# Mutating a minibinder against a bacterial ACT domain-containing protein

The surface this binder covers, on a bacterial ACT domain-containing protein, consists of the edge of a β-sheet, one face of that sheet and a neighbouring helix. The minibinder has 66 residues, folded into three strands and a helix. Every structure and every effect on binding described here comes from computation, not experiment.

Target sequence: MATTIRKSAYFSMKTPNRAGQGARLLTGLAAHGVNLLAFTGFPNAGGAQVDFVPYDVTKFTRAARKLGLKISKKKSVFLAQGDDRPGAIAAIFGKLSRAGINVVAMDAVTAGRGRYGAMFWVKPRDVARASRVLRARS

Starting binder: MKRRYRARISRSRFGNPGDVRATYAVYDDDGILVIVSLAVPASEADLLSEEFLRELAELMLASRDR

The predicted pose of the binder on its target:
């Protein structure tokens, strides 16, 4: 399977850094029929930051408002997936590097059966150019 | 549709030294359905069990037909 790259919307929110908070947030969103492609979280200054990558942006933002979630404005993240070959991620980085674009962060996972997935972020000013260089779809 | 689950716990290079990160994905033959990626302080590393991450992932697809 050839590498495919998509540009997706994501939203950030600060939350209390407590066990169970993630499940509480996801349960509330599920009760409003929201499906998420990705959910990330990490410690941040005495609390945590979470990121939501929804399948349906409009449904997500409506649910977030009903739930009183203080989400950020819409941002962009890239999702790559395809055959897990030693050079697959390096090829993506090579295209970005030749265009002068830094990857700010990346999460990669082996999907088994010789496949991979990766989410990665670039600076907001680089999003449009990265999308063109990578021929990303929305 | 087949679903497969993977968990990975590794030391974070971003944020505080000693943070532990785990990434879990659910996918089928068509691609990735869900990704969960959490980092916690090392003192809380036991919270990042595969079972916990799977439970979160299930909540992310609760409204799908599959």
């Amino acid at each position: 399977m050839a590498t495919t790259i998509r540009k997706s919307a994501y939203f950030s929110m600060k939350t209390p850094n407590r066990a169970g908070q993630g499940a509480r947030l996801l349960t509330g969103l599920a009760a409003h029929g929201v499906n998420l492609l990705a959910f990330t979280g990490f410690p941040n200054a005495g609390g945590a930051q979470v990121d939501f990558v929804p399948y349906d942006v409009t449904k997500f933002t409506r649910a977030a408002r009903k739930l009183g979630l203080k989400i950020s404005k819409k941002k962009s993240v890239f999702l790559a997936q395809g055959d897990d070959r030693p050079g697959a991620i390096a090829a993506i980085f090579g295209k970005l590097s030749r265009a002068g674009i830094n990857v700010v962060a990346m999460d990669a996972v082996t999907a088994g059966r010789g496949r991979y997935g990766a989410m990665f972020w670039v600076k907001p000013r680089d999003v449009a150019r990265a999308s063109r260089v990578l021929r990303a779809r929305s | 549709m087949k679903r497969r689950y993977r968990a990975r716990i590794s030391r974070s290079r971003f944020g505080n030294p000693g943070d532990v990160r785990a990434t879990y994905a659910v996918y089928d033959d068509d691609g990735i359905l869900v990704i969960v990626s959490l980092a916690v302080p090392a003192s809380e590393a036991d919270l990042l069990s595969e079972e916990f991450l799977r439970e979160l992932a299930e909540l992310m697809l609760a409204s799908r037909d599959r």

At the start, the binder's third strand pairs with target L37, F39 and G41. Its second strand lies over target D107, V109 and A111, and its helix rests against target A23 and L26. Each step mutates the parent sequence, meaning the best binder so far. Residues belong to the binder unless marked as the target's.

## Step 1: V34W

Which way does V34W shift affinity? Downward, by prediction, so the parent sequence stays.

V34, on the third strand, only grazes target L36 and L37. Tryptophan presses against both and against target N35, but the binder shifts. Although Y27 gains hydrogen bonds, L33 loses its backbone bond to target Y55 and A25 leaves target V109. The large ring seems to fit only by disturbing the wider interface.

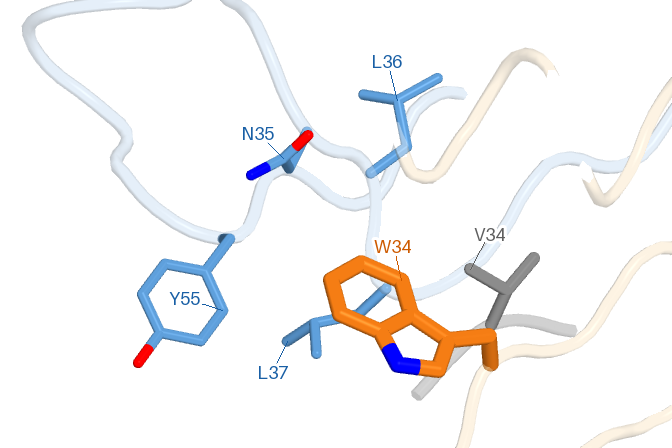
V34W beside target N35, L36, L37 and Y55, with the old side chain gray, the new one orange and target residues blue. These views use one predicted model apiece and draw its polar contacts as dashes; a bond that most other predictions lack is treated as absent in the text.

## Step 2: R6E, I35R and R64M

If we introduce R6E, I35R and R64M, should the binder improve? No, we expect a decline.

R35 keeps the third strand's backbone pairing and adds a hydrogen bond to the backbone of target D107, yet it puts a charge against target M119, which probably prefers isoleucine. E6 loses a faint contact with target G112, while M64 adds one with target Y55. Elsewhere, P41 leaves target P43. The blame cannot be divided among the mutations.

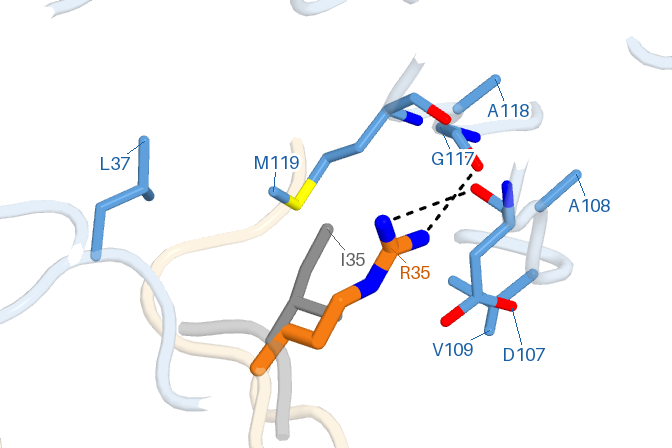
I35R among target L37, D107, V109 and M119.

## Step 3: D30N and I35G

Do D30N and I35G compromise binding? Yes, the prediction is far worse, and no reliable bound arrangement emerges.

In the parent sequence, loop residue D30 hardly reaches target R115, whereas I35 pairs with target L37 and F39 and covers target M119. Glycine removes that cover and favors strands poorly, making it the likelier cause.

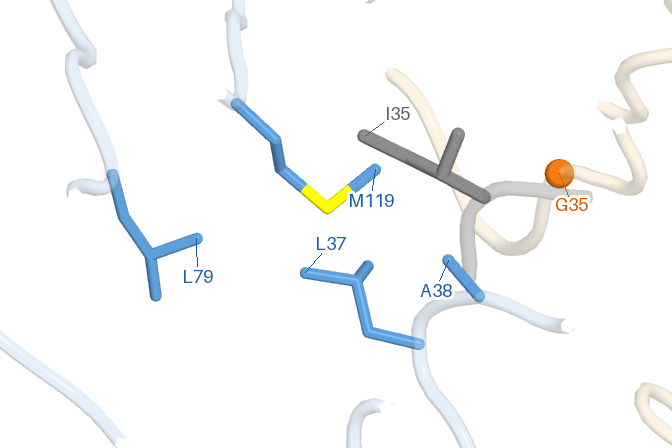
I35G with target L37, A38, L79 and M119.

## Step 4: L59I and S63P

What do L59I and S63P do to the interaction? They are predicted to tighten it, and both enter the parent sequence.

In the helix, I59 touches target A23 and L26 just as leucine does. P63 trades serine's hydrogen bond to target N35 for packing against target A30, G33, V34 and N35, and Y27 gains contact with target G112. Near the end of a helix, proline may supply a compact nonpolar surface at little structural cost, though neither mutation is tested alone.

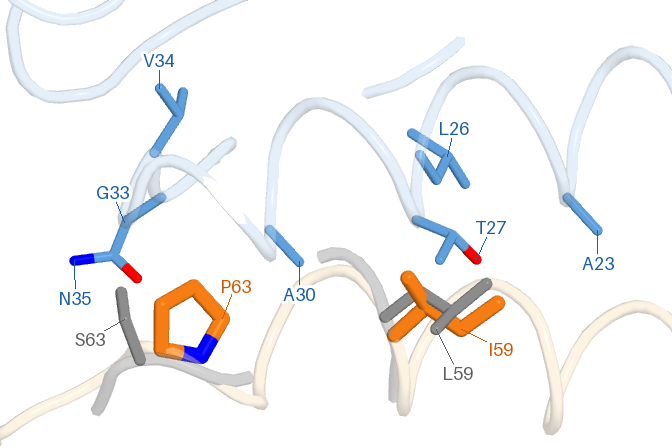
L59I and S63P against target A23, L26, A30, G33, V34 and N35.

## Step 5: S37Y and L56N

Should a variant with S37Y and L56N bind worse than the parent sequence? Yes, far worse by prediction, and its placement on the target is uncertain.

S37 sits in the middle of the paired strand and hydrogen-bonds to target D107, while helix residue L56 lies against target A23 and L26. Tyrosine is plausibly too bulky for the first site, and asparagine too polar for the second.

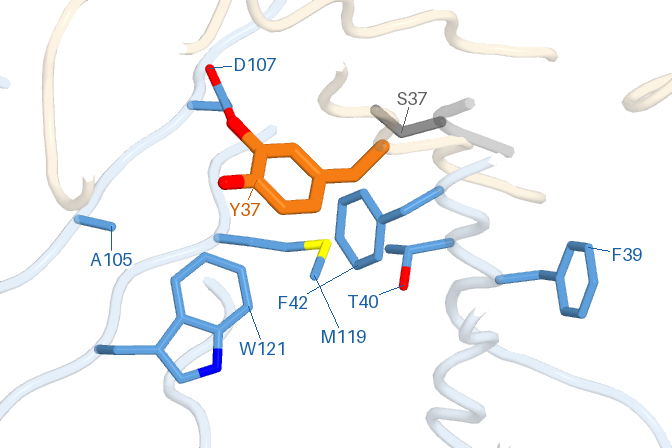
S37Y among target F39, T40, F42, D107 and M119.

## Step 6: I59A, M60L and P63S

In which direction do I59A, M60L and P63S move affinity? Predicted affinity drops steeply, with no dependable model of the complex.

In the parent sequence, these helix residues cover target A23, L26 and A30, with M60 also reaching target L36, A38 and F39. Shortening one, branching another and removing the proline probably dismantles that nonpolar fit.

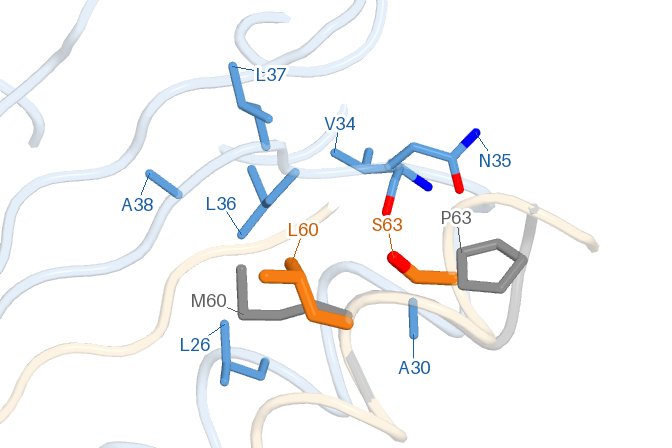
M60L and P63S, laid onto the earlier design's pose, near target L26, A30, N35 and L36.

## Step 7: D19E

Should we expect D19E to improve the binder? Yes, better binding is predicted, and the mutation is carried forward.

D19, on the second strand, scarcely reaches target P43. Glutamate keeps the charge but adds a methylene group and settles against that proline ring, while S37 gains packing with target D107. The extra reach is the likely benefit.

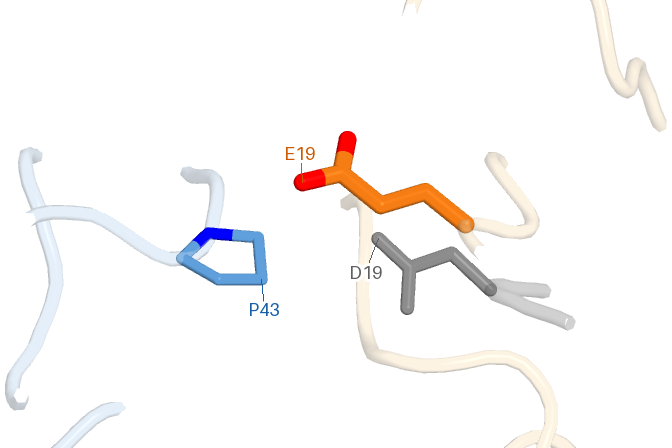
D19E beside target P43.

## Step 8: M60I, P63S and R64Y

Is binding compromised by M60I, P63S and R64Y? Yes, the computed loss is large.

I60 retains target L26 and L36 but no longer reaches target A38 and F39. S63 hydrogen-bonds to target V34 and N35, and Y64 to the backbone of target L36. These polar gains apparently cannot replace the packing of methionine and proline.

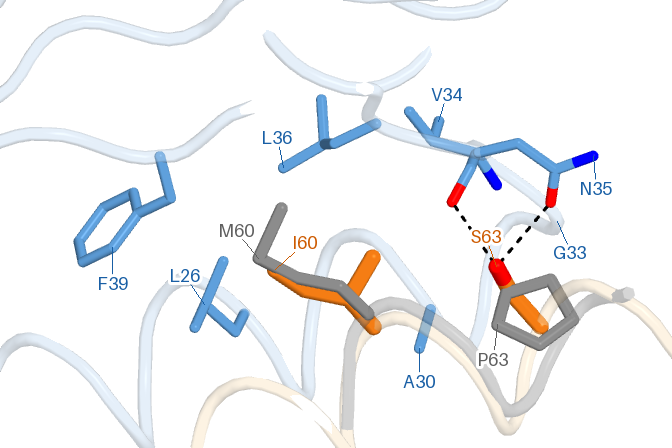
M60I and P63S with target L26, A30, V34, N35, L36 and F39.

## Step 9: S10E, V34T and S37E

How does the interaction respond to S10E, V34T and S37E? It is predicted to loosen greatly.

E37 preserves the strand pairing but replaces serine's hydrogen bond to target D107 with a nearby negative charge, which probably repels it. On the first strand, E10 loses serine's hold on target A108 and V109. T34 adds hydrogen bonds to the backbone of target L36 and L37 without rescuing the variant.

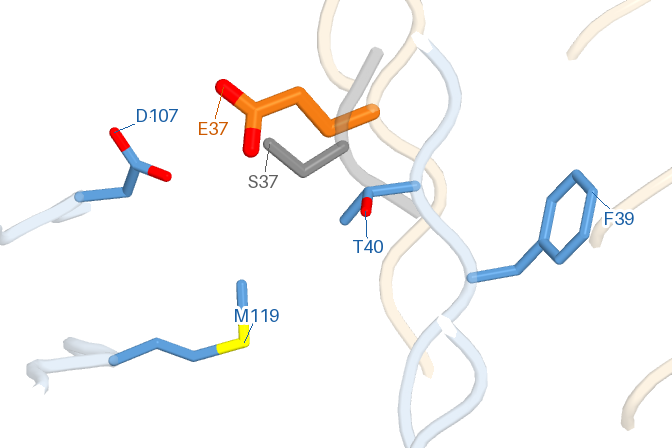
S37E near target F39, T40, D107 and M119.

## Step 10: V40L, M60N and R64L

Would V40L, M60N and R64L leave us with a poorer binder? Yes, it is expected to bind far worse than the parent sequence.

L40, like valine, only brushes target P43, and L64 rests on target N35. N60 hydrogen-bonds to target N35 and L36 but abandons target L26, A38 and F39. Losing methionine's reach into this hydrophobic patch is again a plausible explanation.

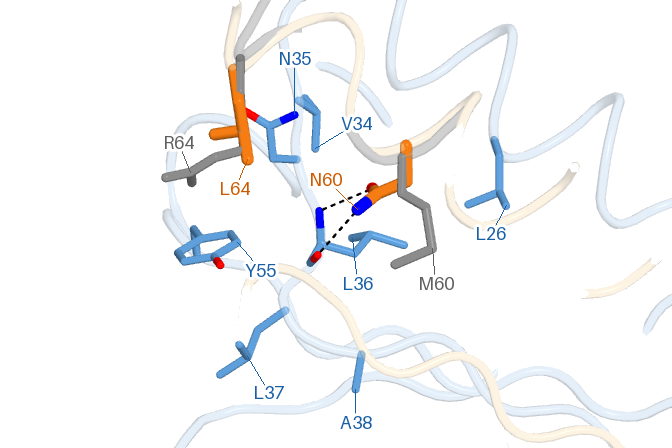
M60N and R64L with target L26, N35, L36, A38 and Y55.

## Step 11: R21Y and R66D

Where does affinity go with R21Y and R66D? It is predicted to fall.

R21, on the second strand, forms a salt bridge with target D107, which neutral tyrosine cannot reproduce. The binder shifts, making new hydrogen bonds to target Y55 and Q81 while losing those from L33 and I32. Terminal R66 has only a slight contact with target A30 to lose, so the salt bridge probably matters more.

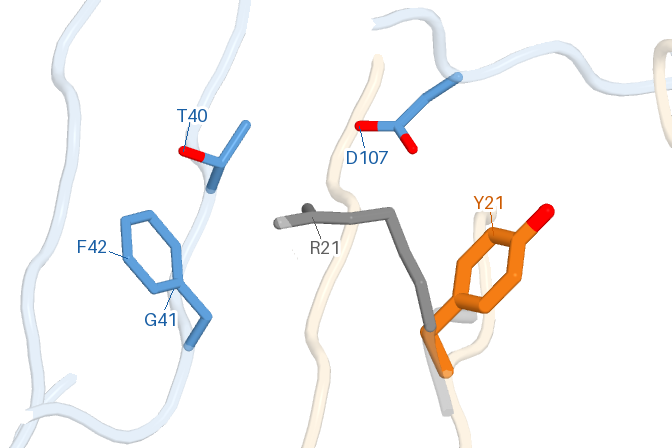
R21Y near target T40, G41, F42 and D107.

## Step 12: S10E and N16D

Would S10E and N16D make the binder better? No, the computation points to a decline.

S10 hydrogen-bonds to the backbone of target A108 and lies against target V109, whereas glutamate only skims them. Loop position 16 has no lasting contact in either form. A small hydroxyl seems better suited to this stretch of target backbone than a longer acid.

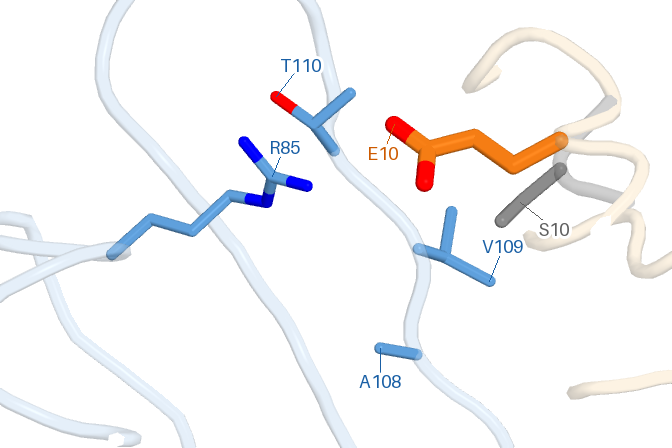
S10E beside target R85, A108, V109 and T110.

## Step 13: Y27F

Does Y27F compromise binding? No, predicted binding roughly matches that of the parent sequence, which keeps its tyrosine.

On the second strand, phenylalanine maintains the contact with target A111 and adds target V109 and G117, while helix contacts show both gains and losses. The hydroxyl appears dispensable here.

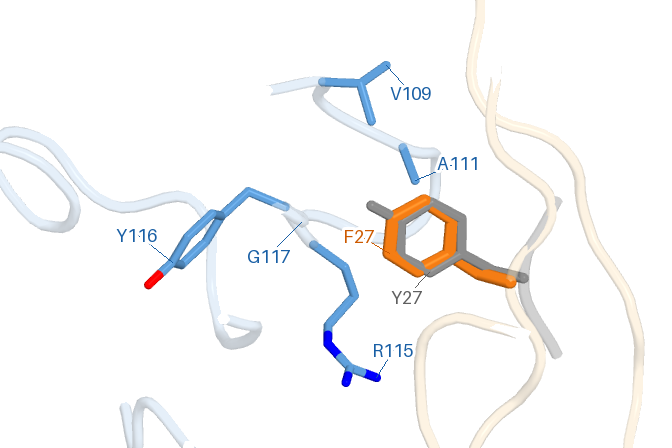
Y27F against target V109, A111 and G117.

## Step 14: Y24A, D29I and A39R

What becomes of the interaction with Y24A, D29I and A39R? It loosens sharply in the prediction.

R39 keeps alanine's pairing with target G41 and contact with target F42, but E19 leaves target P43 and R21 loses packing with target D107. I29 gives up a marginal contact with target R115, and position 24 has no steady contact either way. Arginine may crowd its neighbours, or removing Y24 may weaken the binder's fold; the contacts do not settle it.

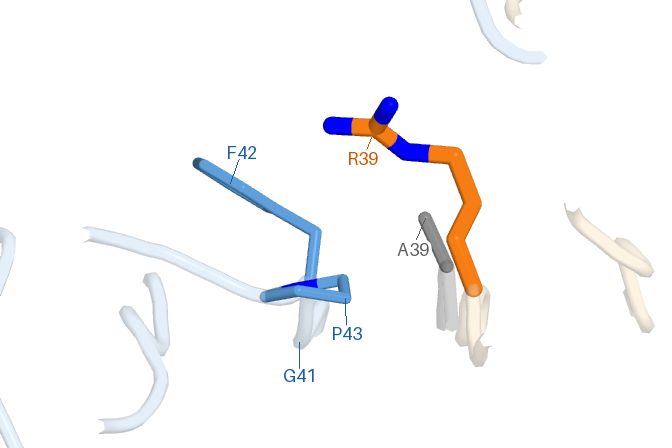
A39R beside target G41, F42 and P43.

## Step 15: S10E and L56T

Should the variant carrying S10E and L56T bind less well? Yes, much less well, according to the model.

E10 again loses target A108 and V109. T56, shorter and more polar than leucine, leaves target A23 and hardly meets target L26. Because the decline exceeds that of step 12, the lost helix packing probably adds a cost of its own.

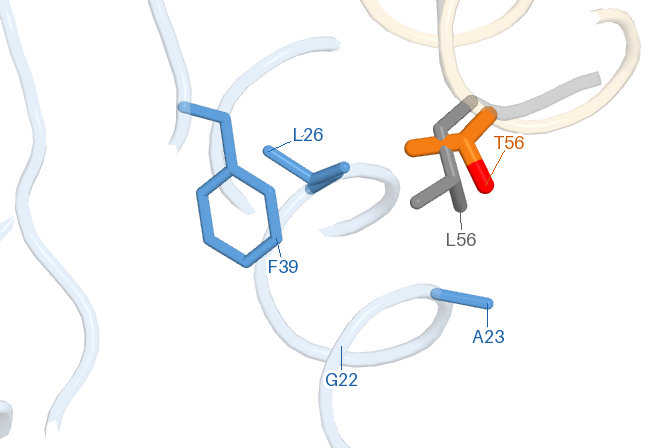
L56T near target G22, A23, L26 and F39.

## Step 16: R4D, R8S and F52L

Which way do R4D, R8S and F52L push affinity? Upward, by prediction, and all three are kept.

On the first strand, R8 only grazes target V109 and T110, while serine hydrogen-bonds to the backbone of target T110. Loop position 4 and helix position 52 make no steady target contact before or after, and packing with target F39 and V34 thins elsewhere. The new bond may explain the gain, but indirect effects of the other mutations remain possible.

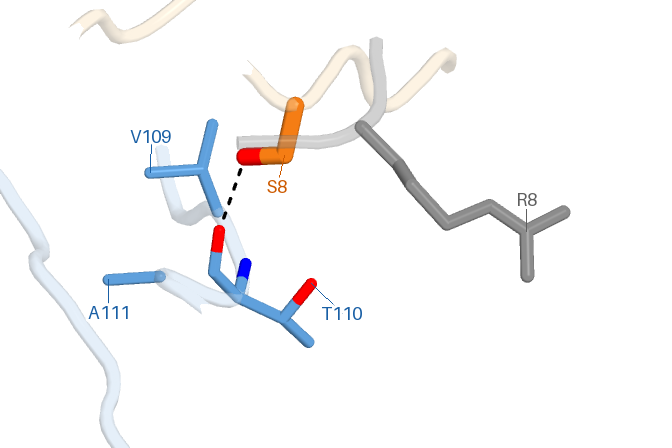
R8S beside target V109, T110 and A111.

## What this target wants from a binder

The best design combines R4D, R8S, D19E, F52L, L59I and S63P. It has a confidently modelled interface and is predicted to bind far better than the starting binder.

Final sequence: MKRDYRASISRSRFGNPGEVRATYAVYDDDGILVIVSLAVPASEADLLSEELLRELAEIMLAPRDR

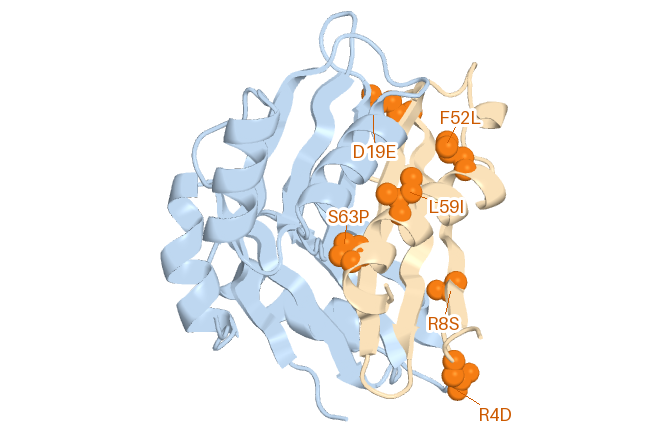
The final complex, with the target pale blue, the binder pale orange and side chains that differ from the start as orange spheres.

The predictions favor a strand paired with target L37, F39 and G41, carrying hydrophobic I35 over target M119 and small, polar S37 beside target D107. Around it, they favor positive R21 for a salt bridge to that same aspartate, E19 long enough to reach target P43, and serines at 8 and 10 along target A108 to T110. Either tyrosine or phenylalanine serves at 27. On the helix, they favor nonpolar L56, I59, M60 and P63 over the patch around target L26 and A30, with methionine reaching target A38 and F39.

They disfavor tryptophan at 34, glycine or arginine at 35, bulk or negative charge at 37, glutamate at 10, losing the charge at 21, polar residues at 56, and replacing M60 with leucine, isoleucine or asparagine. Apart from V34W, D19E and Y27F, these preferences are inferred from mutations made in combination.